# A minibinder against a bacterial DUF4406 domain-containing protein

The target is a bacterial DUF4406 domain-containing protein.

Target sequence: MRVLDKLVYICHQYGGEDENKKRVTNLVKNLVQAYPNYCFLSPIHATGFFYHDISYERGMEHCLTLLDLCDEMWLFGNKSMSKGCMIEKDYCERYKIPVVDRGEYIE

Starting binder: PSLAEELAEMILQAYDEHDAELFAEIEKKVKEAVEKGLLSEKDKKIIKEALEKGTSRIAYLSYQGDPVADKIWKIIMKILQLLSGGKIKPNYY

Here is the predicted structure of the unmutated complex.
Amino acid sequence: MRVLDKLVYICHQYGGEDENKKRVTNLVKNLVQAYPNYCFLSPIHATGFFYHDISYERGMEHCLTLLDLCDEMWLFGNKSMSKGCMIEKDYCERYKIPVVDRGEYIE
Amino acid sequence: PSLAEELAEMILQAYDEHDAELFAEIEKKVKEAVEKGLLSEKDKKIIKEALEKGTSRIAYLSYQGDPVADKIWKIIMKILQLLSGGKIKPNYY
Repeated sequence: MRVLDKLVYICHQYGGEDENKKRVTNLVKNLVQAYPNYCFLSPIHATGFFYHDISYERGMEHCLTLLDLCDEMWLFGNKSMSKGCMIEKDYCERYKIPVVDRGEYIE
Repeated sequence: PSLAEELAEMILQAYDEHDAELFAEIEKKVKEAVEKGLLSEKDKKIIKEALEKGTSRIAYLSYQGDPVADKIWKIIMKILQLLSGGKIKPNYY
């Protein structure tokens, strides 16, 4: 049994940009206060520091491995224009991982 | 049907046929319509919703190395950028 009720994967555009990392940092800070029984996993923070050191395909393998451990994926940001987010969404649909669309935030 | 509804139908056909050339034709029509001011915000939403029905599958196929899906993905990103008035840049990877 897990200590917290759910492990939630944060799906947000990155592209190697620090501004996206900042947005996710602030987003997750709000989420942990709003959902004290959930654990949030940010692949941007977990894998982003080596984004430029390996191929895109290898980076996606890390992200999908992390996603496979999660109970569900929450979509944020301008996800439809992020190839990474769309790959992750297709993965969830194929492997029946619930997807919760939290909508786009401003900026 | 409206112009937006015709474009949405073409998009669904282009997905069904996996046809990058039809997506290129759709891009040209959307660009022209935007330049002429022919699309309301409701029209743009109709087109965007049609595009979004297949973007995750196209992204996956492109990731797996399908060169047609790679072309389609790039065209979809251009269309979405046109519909946003250039305010949103696609995530290049």

Every structure and binding outcome here is a computational prediction, and none comes from an assay.

## The binder's tail and the helices before it

Step 1 examines Y93->H, at the tip of the binder's tail. Predicted binding is enhanced, and this variant becomes the current lead. Y93 lies against target Y56, whereas the histidine finds no steady partner. Elsewhere, binder R57 gains a salt bridge to target D90 and binder Y60 settles against target I87, so the benefit may be indirect.

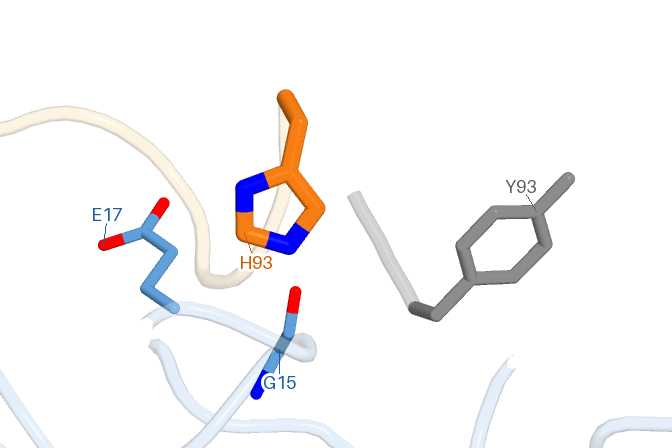
Y93->H near target G15 and E17, with the old binder laid onto the new pose, the old side chain gray, the new one orange and target residues blue. These views use one predicted model apiece and draw its polar contacts as dashes; the text goes by what most predictions agree on, which may be fewer bonds.

In step 2, incorporating Y63->S + M77->D + K89->T is predicted to reduce affinity sharply. In the current lead, binder Y63 covers target E57, M60, L64 and I87, while binder M77 leans on target M81 and binder K89 only grazes it. The variant has no reliable placement. Stripping a ring from a largely hydrophobic patch and putting a charge beside a methionine are both plausible costs.

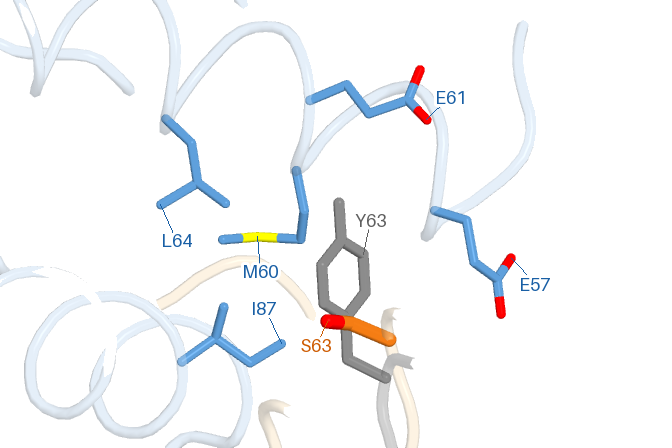
Y63->S with target E57, M60, E61, L64 and I87.

The complex with the step 3 variant, M77->A + I88->E + Y92->L, is modelled as much weaker than that of the current lead. A77 loses hold of target M81, and E88 keeps that contact but gives up target N78. L92 trades the tyrosine's contact with target G15 for glancing ones with target Y56 and K83. Thinner hydrophobic cover around target M81 may be responsible.

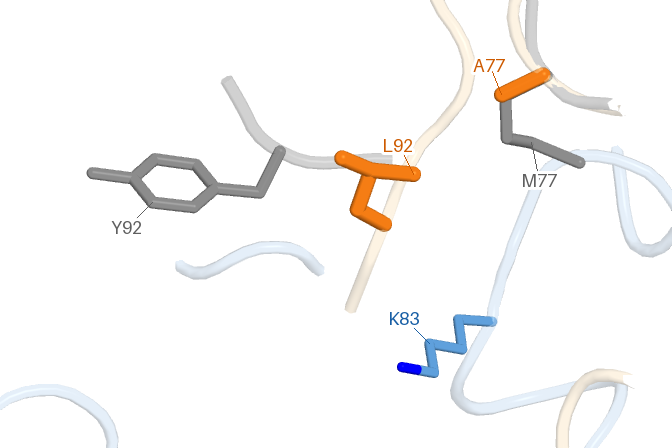
Y92->L and M77->A with target K83, the old binder overlaid on the new pose.

If M77->Y is tested, as in step 4, it should come out behind the current lead in predicted binding. The tyrosine on helix 4 still meets target M81, and binder D70 gains a salt bridge to target K83. However, binder E52 comes off target S80, and target M81 loses both its packing with binder P90 and its backbone hydrogen bond to binder N91. The bulkier ring probably unsettles the neighbouring tail.

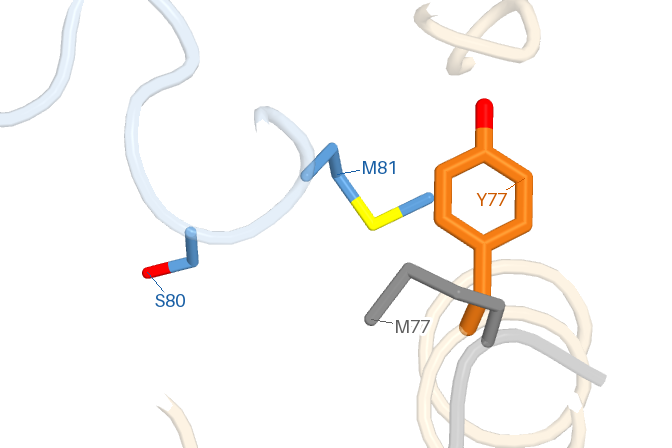
M77->Y beside target S80 and M81.

Step 5 looks at R57->F + P90->L, which greatly diminishes computed binding. On helix 3, R57 pairs with target D90 despite lying against the like-charged target R94, and in the tail P90 rests on target M81. No dependable pose emerges for the variant. Phenylalanine cannot keep the salt bridge, and leucine lacks proline's backbone restraint, so either could contribute.

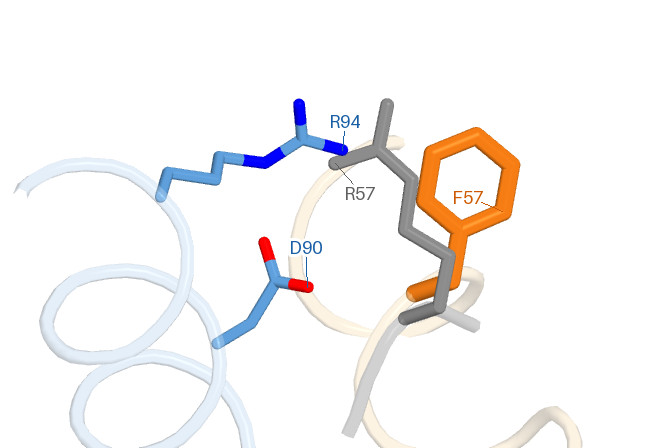
R57->F with target D90 and R94.

Incorporating S56->T + R57->M + I88->K in step 6 is expected to cut affinity severely. Binder S56 fits against target M86, K89 and D90, and binder I88 against target N78 and M81. The new contacts are uncertain, but the edits add a branch at a possibly tight site, remove the charge that pairs with target D90, and bring a charge to target M81.

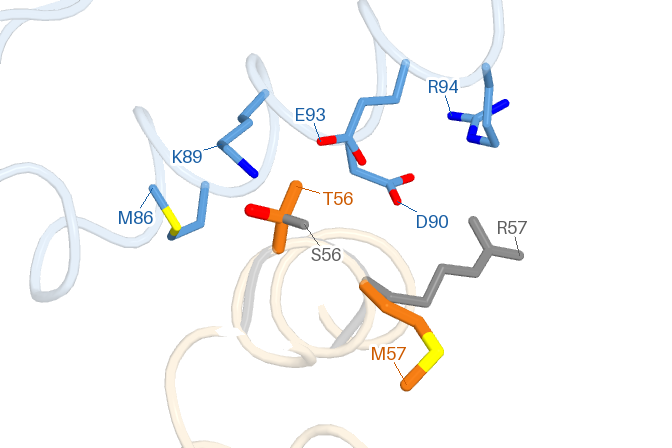
S56->T and R57->M with target M86, K89, D90, E93 and R94, the variant laid onto the earlier pose.

The step 7 variant, I88->E + K89->E + H93->W, is predicted to bind less tightly than the current lead. E88 stays on target M81 and hydrogen-bonds to target N78, while E89 remains peripheral. Unlike the histidine, W93 nestles among target Y14, Y51, Y56, G59 and C63 and pairs its backbone with target Y14. Binder Y60 does lose target I87, but the contacts alone do not explain the decline.

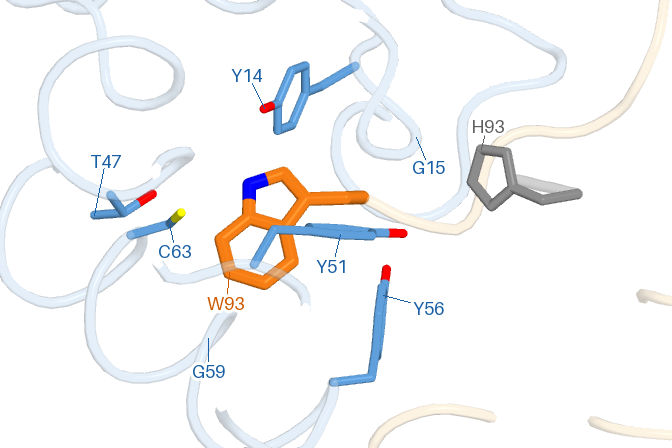
H93->W with target Y14, Y51, Y56, G59 and C63, the old binder overlaid on the new pose.

## Around target M81 and M86

In step 8, S56->E + M77->I + I88->R should finish far behind the current lead in computed affinity. The variant cannot be placed with confidence. Glutamate would put an acid where the small serine meets target D90, and the other edits replace hydrophobic partners of target M81 with a branched side chain and a charged one. Their effects cannot be separated.

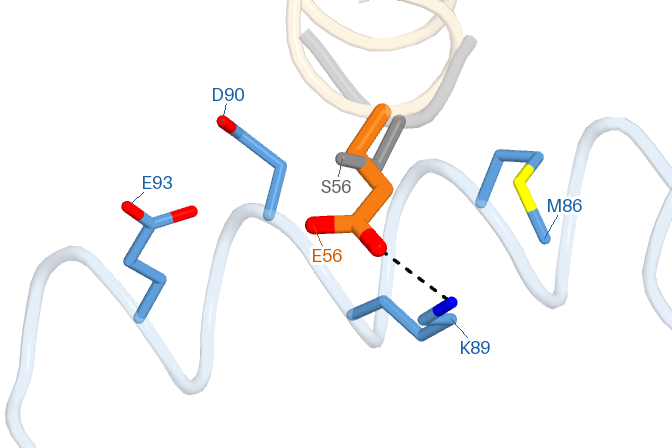
S56->E with target M86, K89, D90 and E93.

Step 9 examines L80->F + I88->L + Y92->L. Predicted binding improves, and all three edits pass into the current lead. F80 on helix 4 keeps target M81 and adds target S80, which binder E52 stops packing against. L88 holds target M81 but not N78. L92 leaves target G15 to lie on target Y56, and its backbone hydrogen-bonds to target Y56 and G84.

Y92->L also appears in step 3, so it does not guarantee a gain. The difference may be that the pocket around target M81 stays filled and hydrophobic here.

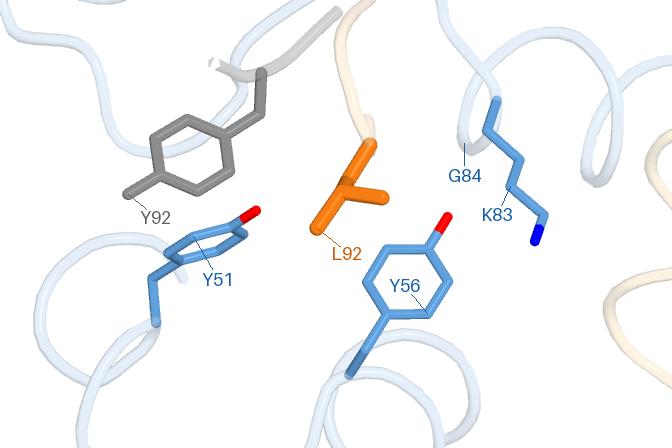
Y92->L with target Y51, Y56, K83 and G84, the old binder laid onto the new pose.

Incorporating Y60->S + L88->G in step 10 lowers the modelled affinity. Y60 on helix 3 spans target I87 and D90, whereas serine reaches only the aspartate, to which it hydrogen-bonds. G88 scarcely reaches the leucine's partner, target M81. Binder Y63 gains a hydrogen bond to the backbone of target E57, but the new polar contacts apparently do not repay the lost packing.

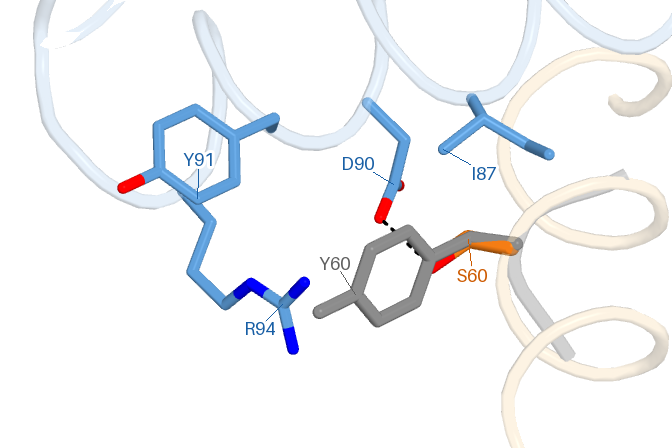
Y60->S with target I87, D90, Y91 and R94.

The complex with A59->V + Y60->L, in step 11, is predicted to be far looser than that of the current lead. Binder A59 sits against target M86, next to Y60 on target I87 and D90. With no trustworthy pose for the variant, we can only infer that valine crowds the methionine or that leucine substitutes poorly for the flat ring.

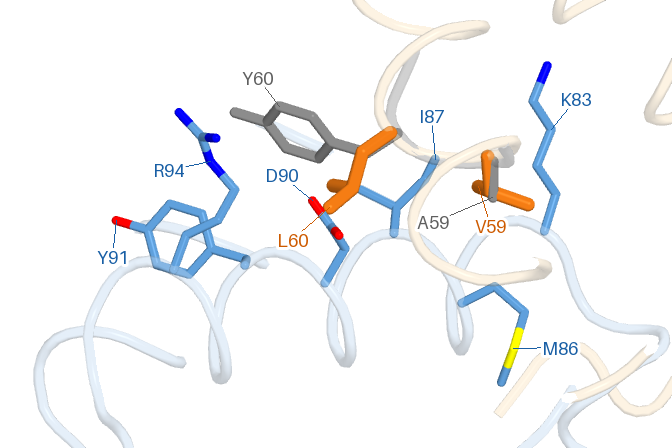
Y60->L and A59->V with target K83, M86, I87, D90, Y91 and R94, the variant laid onto the earlier pose.

If R57->T + K89->A + P90->K is tested, as in step 12, its predicted binding should fall far behind the current lead. Binder K89 only brushes target N78 and M81, so the likelier costs are R57's salt bridge to target D90 and P90's seat on target M81. Step 5 changes those same two positions and likewise leaves the binding geometry unresolved.

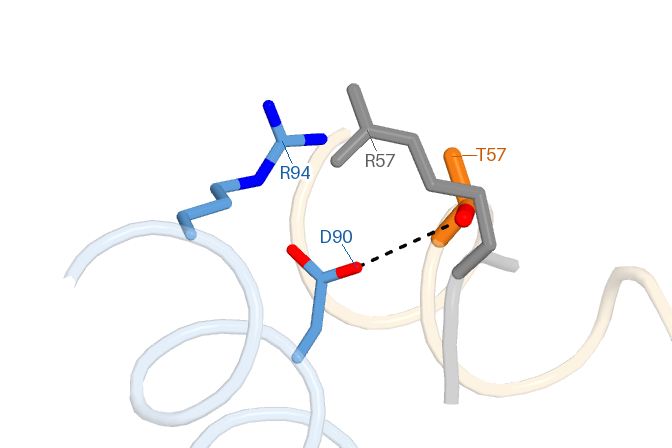
R57->T beside target D90 and R94.

## The target's Y14 loop and the K83 helix

Step 13 considers A59->F + H93->R, and computed binding is greatly diminished. In the current lead, unlike in step 1, H93 is well engaged: it pairs backbones with target Y14, lies against target Y14 and G84, and hydrogen-bonds to target S82 and E88. The variant has no convincing pose. Arginine may be too long for that niche, or phenylalanine too large for the alanine's place on target M86.

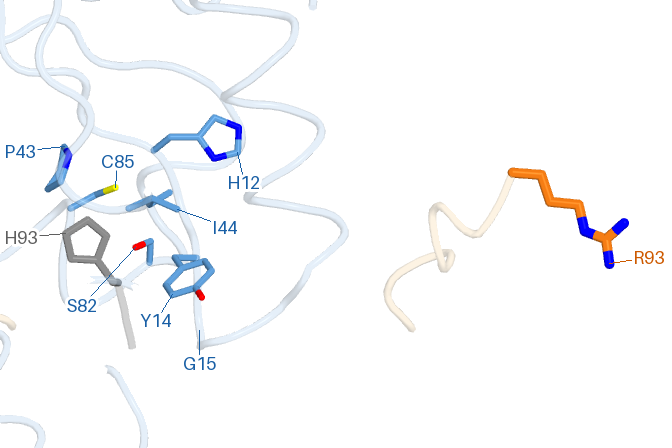
H93->R with target H12, Y14, G15, P43, I44, S82 and C85, the variant overlaid on the earlier pose.

Incorporating T55->N + N91->S in step 14 is predicted to boost affinity, and both edits join the current lead. N55 on helix 3 keeps the threonine's contact with target M86 and adds a hydrogen bond to the backbone of target S80, against which binder E52 packs again. S91 sheds contacts with target Q13 and S82 but retains the backbone pairing with target M81 and K83. The firmer hold on target S80 may explain the gain, though neither edit is tried alone.

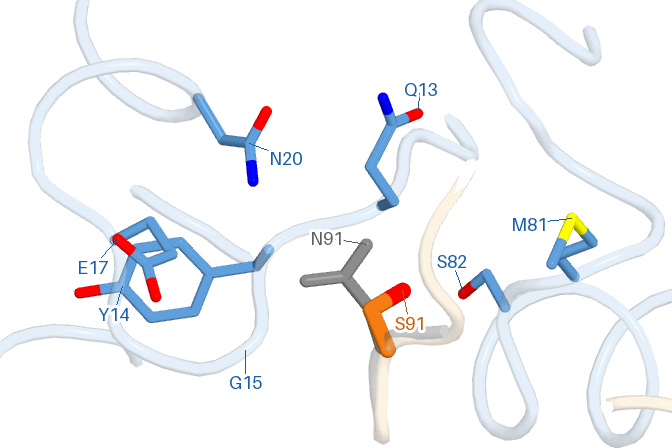
N91->S with target Q13, Y14, G15, E17, N20, M81 and S82.

The step 15 variant, W73->D + K89->Y + H93->W, is modelled as binding far less tightly than the current lead. W73 on helix 4 spreads across target S82, K83 and M86, a surface that a small acid could hardly cover. Binder K89 is marginal, but replacing H93 also puts its hydrogen bonds to target H12 and E88 at risk. The new pose is too uncertain to assign blame.

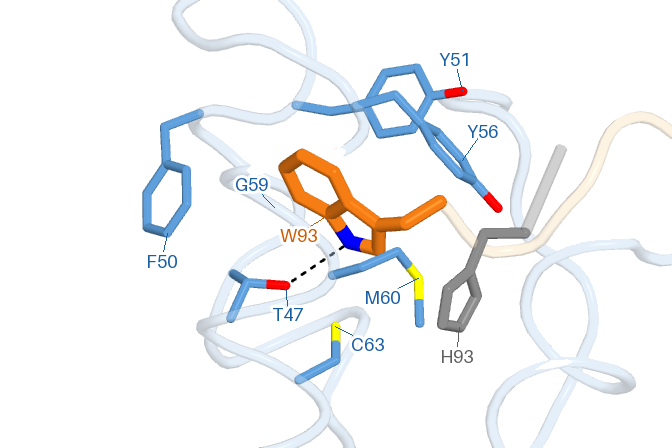
H93->W with target T47, F50, Y51, Y56, G59, M60 and C63.

In step 16, S91->F + H93->S should come out ahead in predicted binding, and the variant becomes the current lead. F91 preserves the backbone pairing and adds packing against target Q13, E17 and S82. S93 gives up target H12, G84 and E88, keeps its backbone bonds to target Y14 and S82, and hydrogen-bonds to target Y51 and the backbone of target G15. Binder K89 also gains a salt bridge to target E17. A broad ring and a small polar tip seem, together, to seat the tail better.

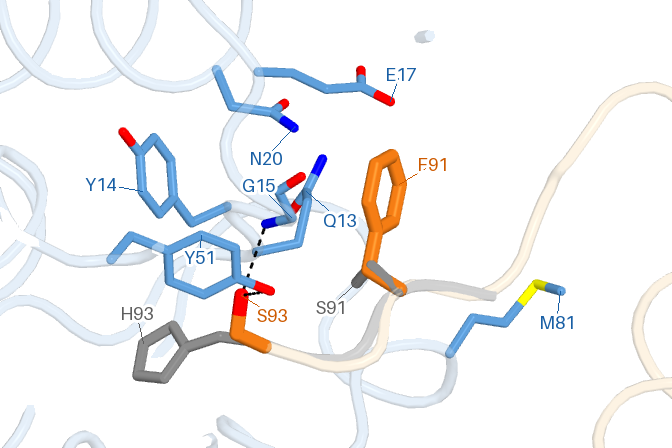
H93->S and S91->F with target Q13, Y14, G15, E17, N20, Y51 and M81.

Step 17 examines R57->Y + W73->T, which weakens predicted binding drastically. Tyrosine cannot form the salt bridge to target D90, and threonine offers little of the tryptophan's surface to target S82, K83 and M86. No reliable complex is obtained. As in step 15, this suggests W73 is an anchor without isolating it.

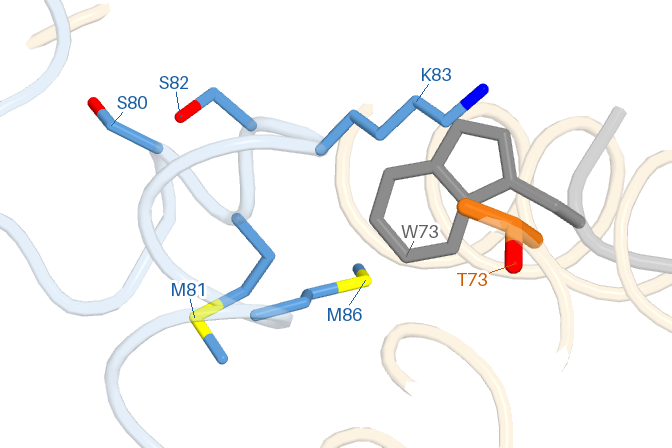
W73->T with target S80, M81, S82, K83 and M86.

Incorporating S56->F + L92->M in step 18 is expected to reduce affinity steeply. Both residues keep their predecessors' contacts, with F56 adding target E93 and M92 adding target K83, but binder S93 loses its hydrogen bond and packing with target Y51. A shifted tail or an aromatic ring among charged residues could be costly, although the contacts do not clearly account for so large a drop.

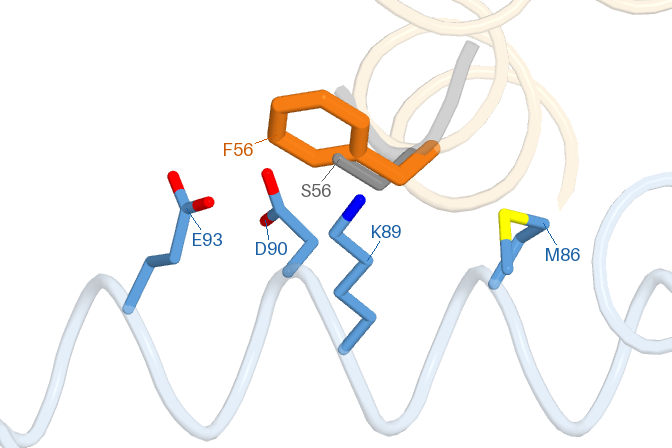
S56->F with target M86, K89, D90 and E93.

## The whole interface

The best design is the one from step 16, predicted to bind far better than the start and with a confidently modelled interface. Relative to the start, it carries T55->N + L80->F + I88->L + N91->F + Y92->L + Y93->S.

Final binder: PSLAEELAEMILQAYDEHDAELFAEIEKKVKEAVEKGLLSEKDKKIIKEALEKGNSRIAYLSYQGDPVADKIWKIIMKIFQLLSGGKLKPFLS

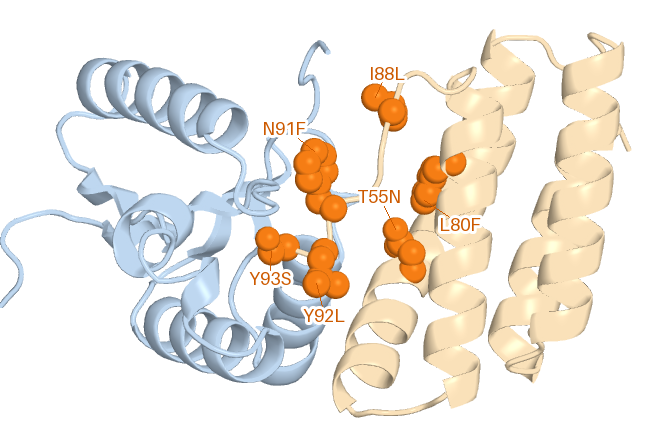
The final complex, with the target pale blue, the binder pale orange and side chains that differ from the start as orange spheres.

The predictions favor a binder that surrounds target M81 with hydrophobic side chains, here M77, F80, L88 and P90, and lays W73 across target S82, K83 and M86. On helix 3, they favor small residues at 56 and 59 against target M86, aromatic rings at 60 and 63 over target I87, and an arginine at 57 for target D90. Polar residues at binder 52 and 55 sit within reach of target S80.

In the tail, the favored arrangement has binder residues 91 to 93 pairing their backbone with target M81, K83, G84 and Y14. Their preferred side chains are an aromatic at 91, a leucine at 92 against target Y56, and a small hydroxyl at 93 for target Y51, with binder K89 reaching target E17.

The predictions disfavor charges or very small residues in the pocket for target M81, tyrosine at binder 77, extra bulk at 56 or 59, and the loss of binder R57, Y60, Y63 or W73. Most of these preferences come from combined edits, so they are firmer for each patch than for any single residue.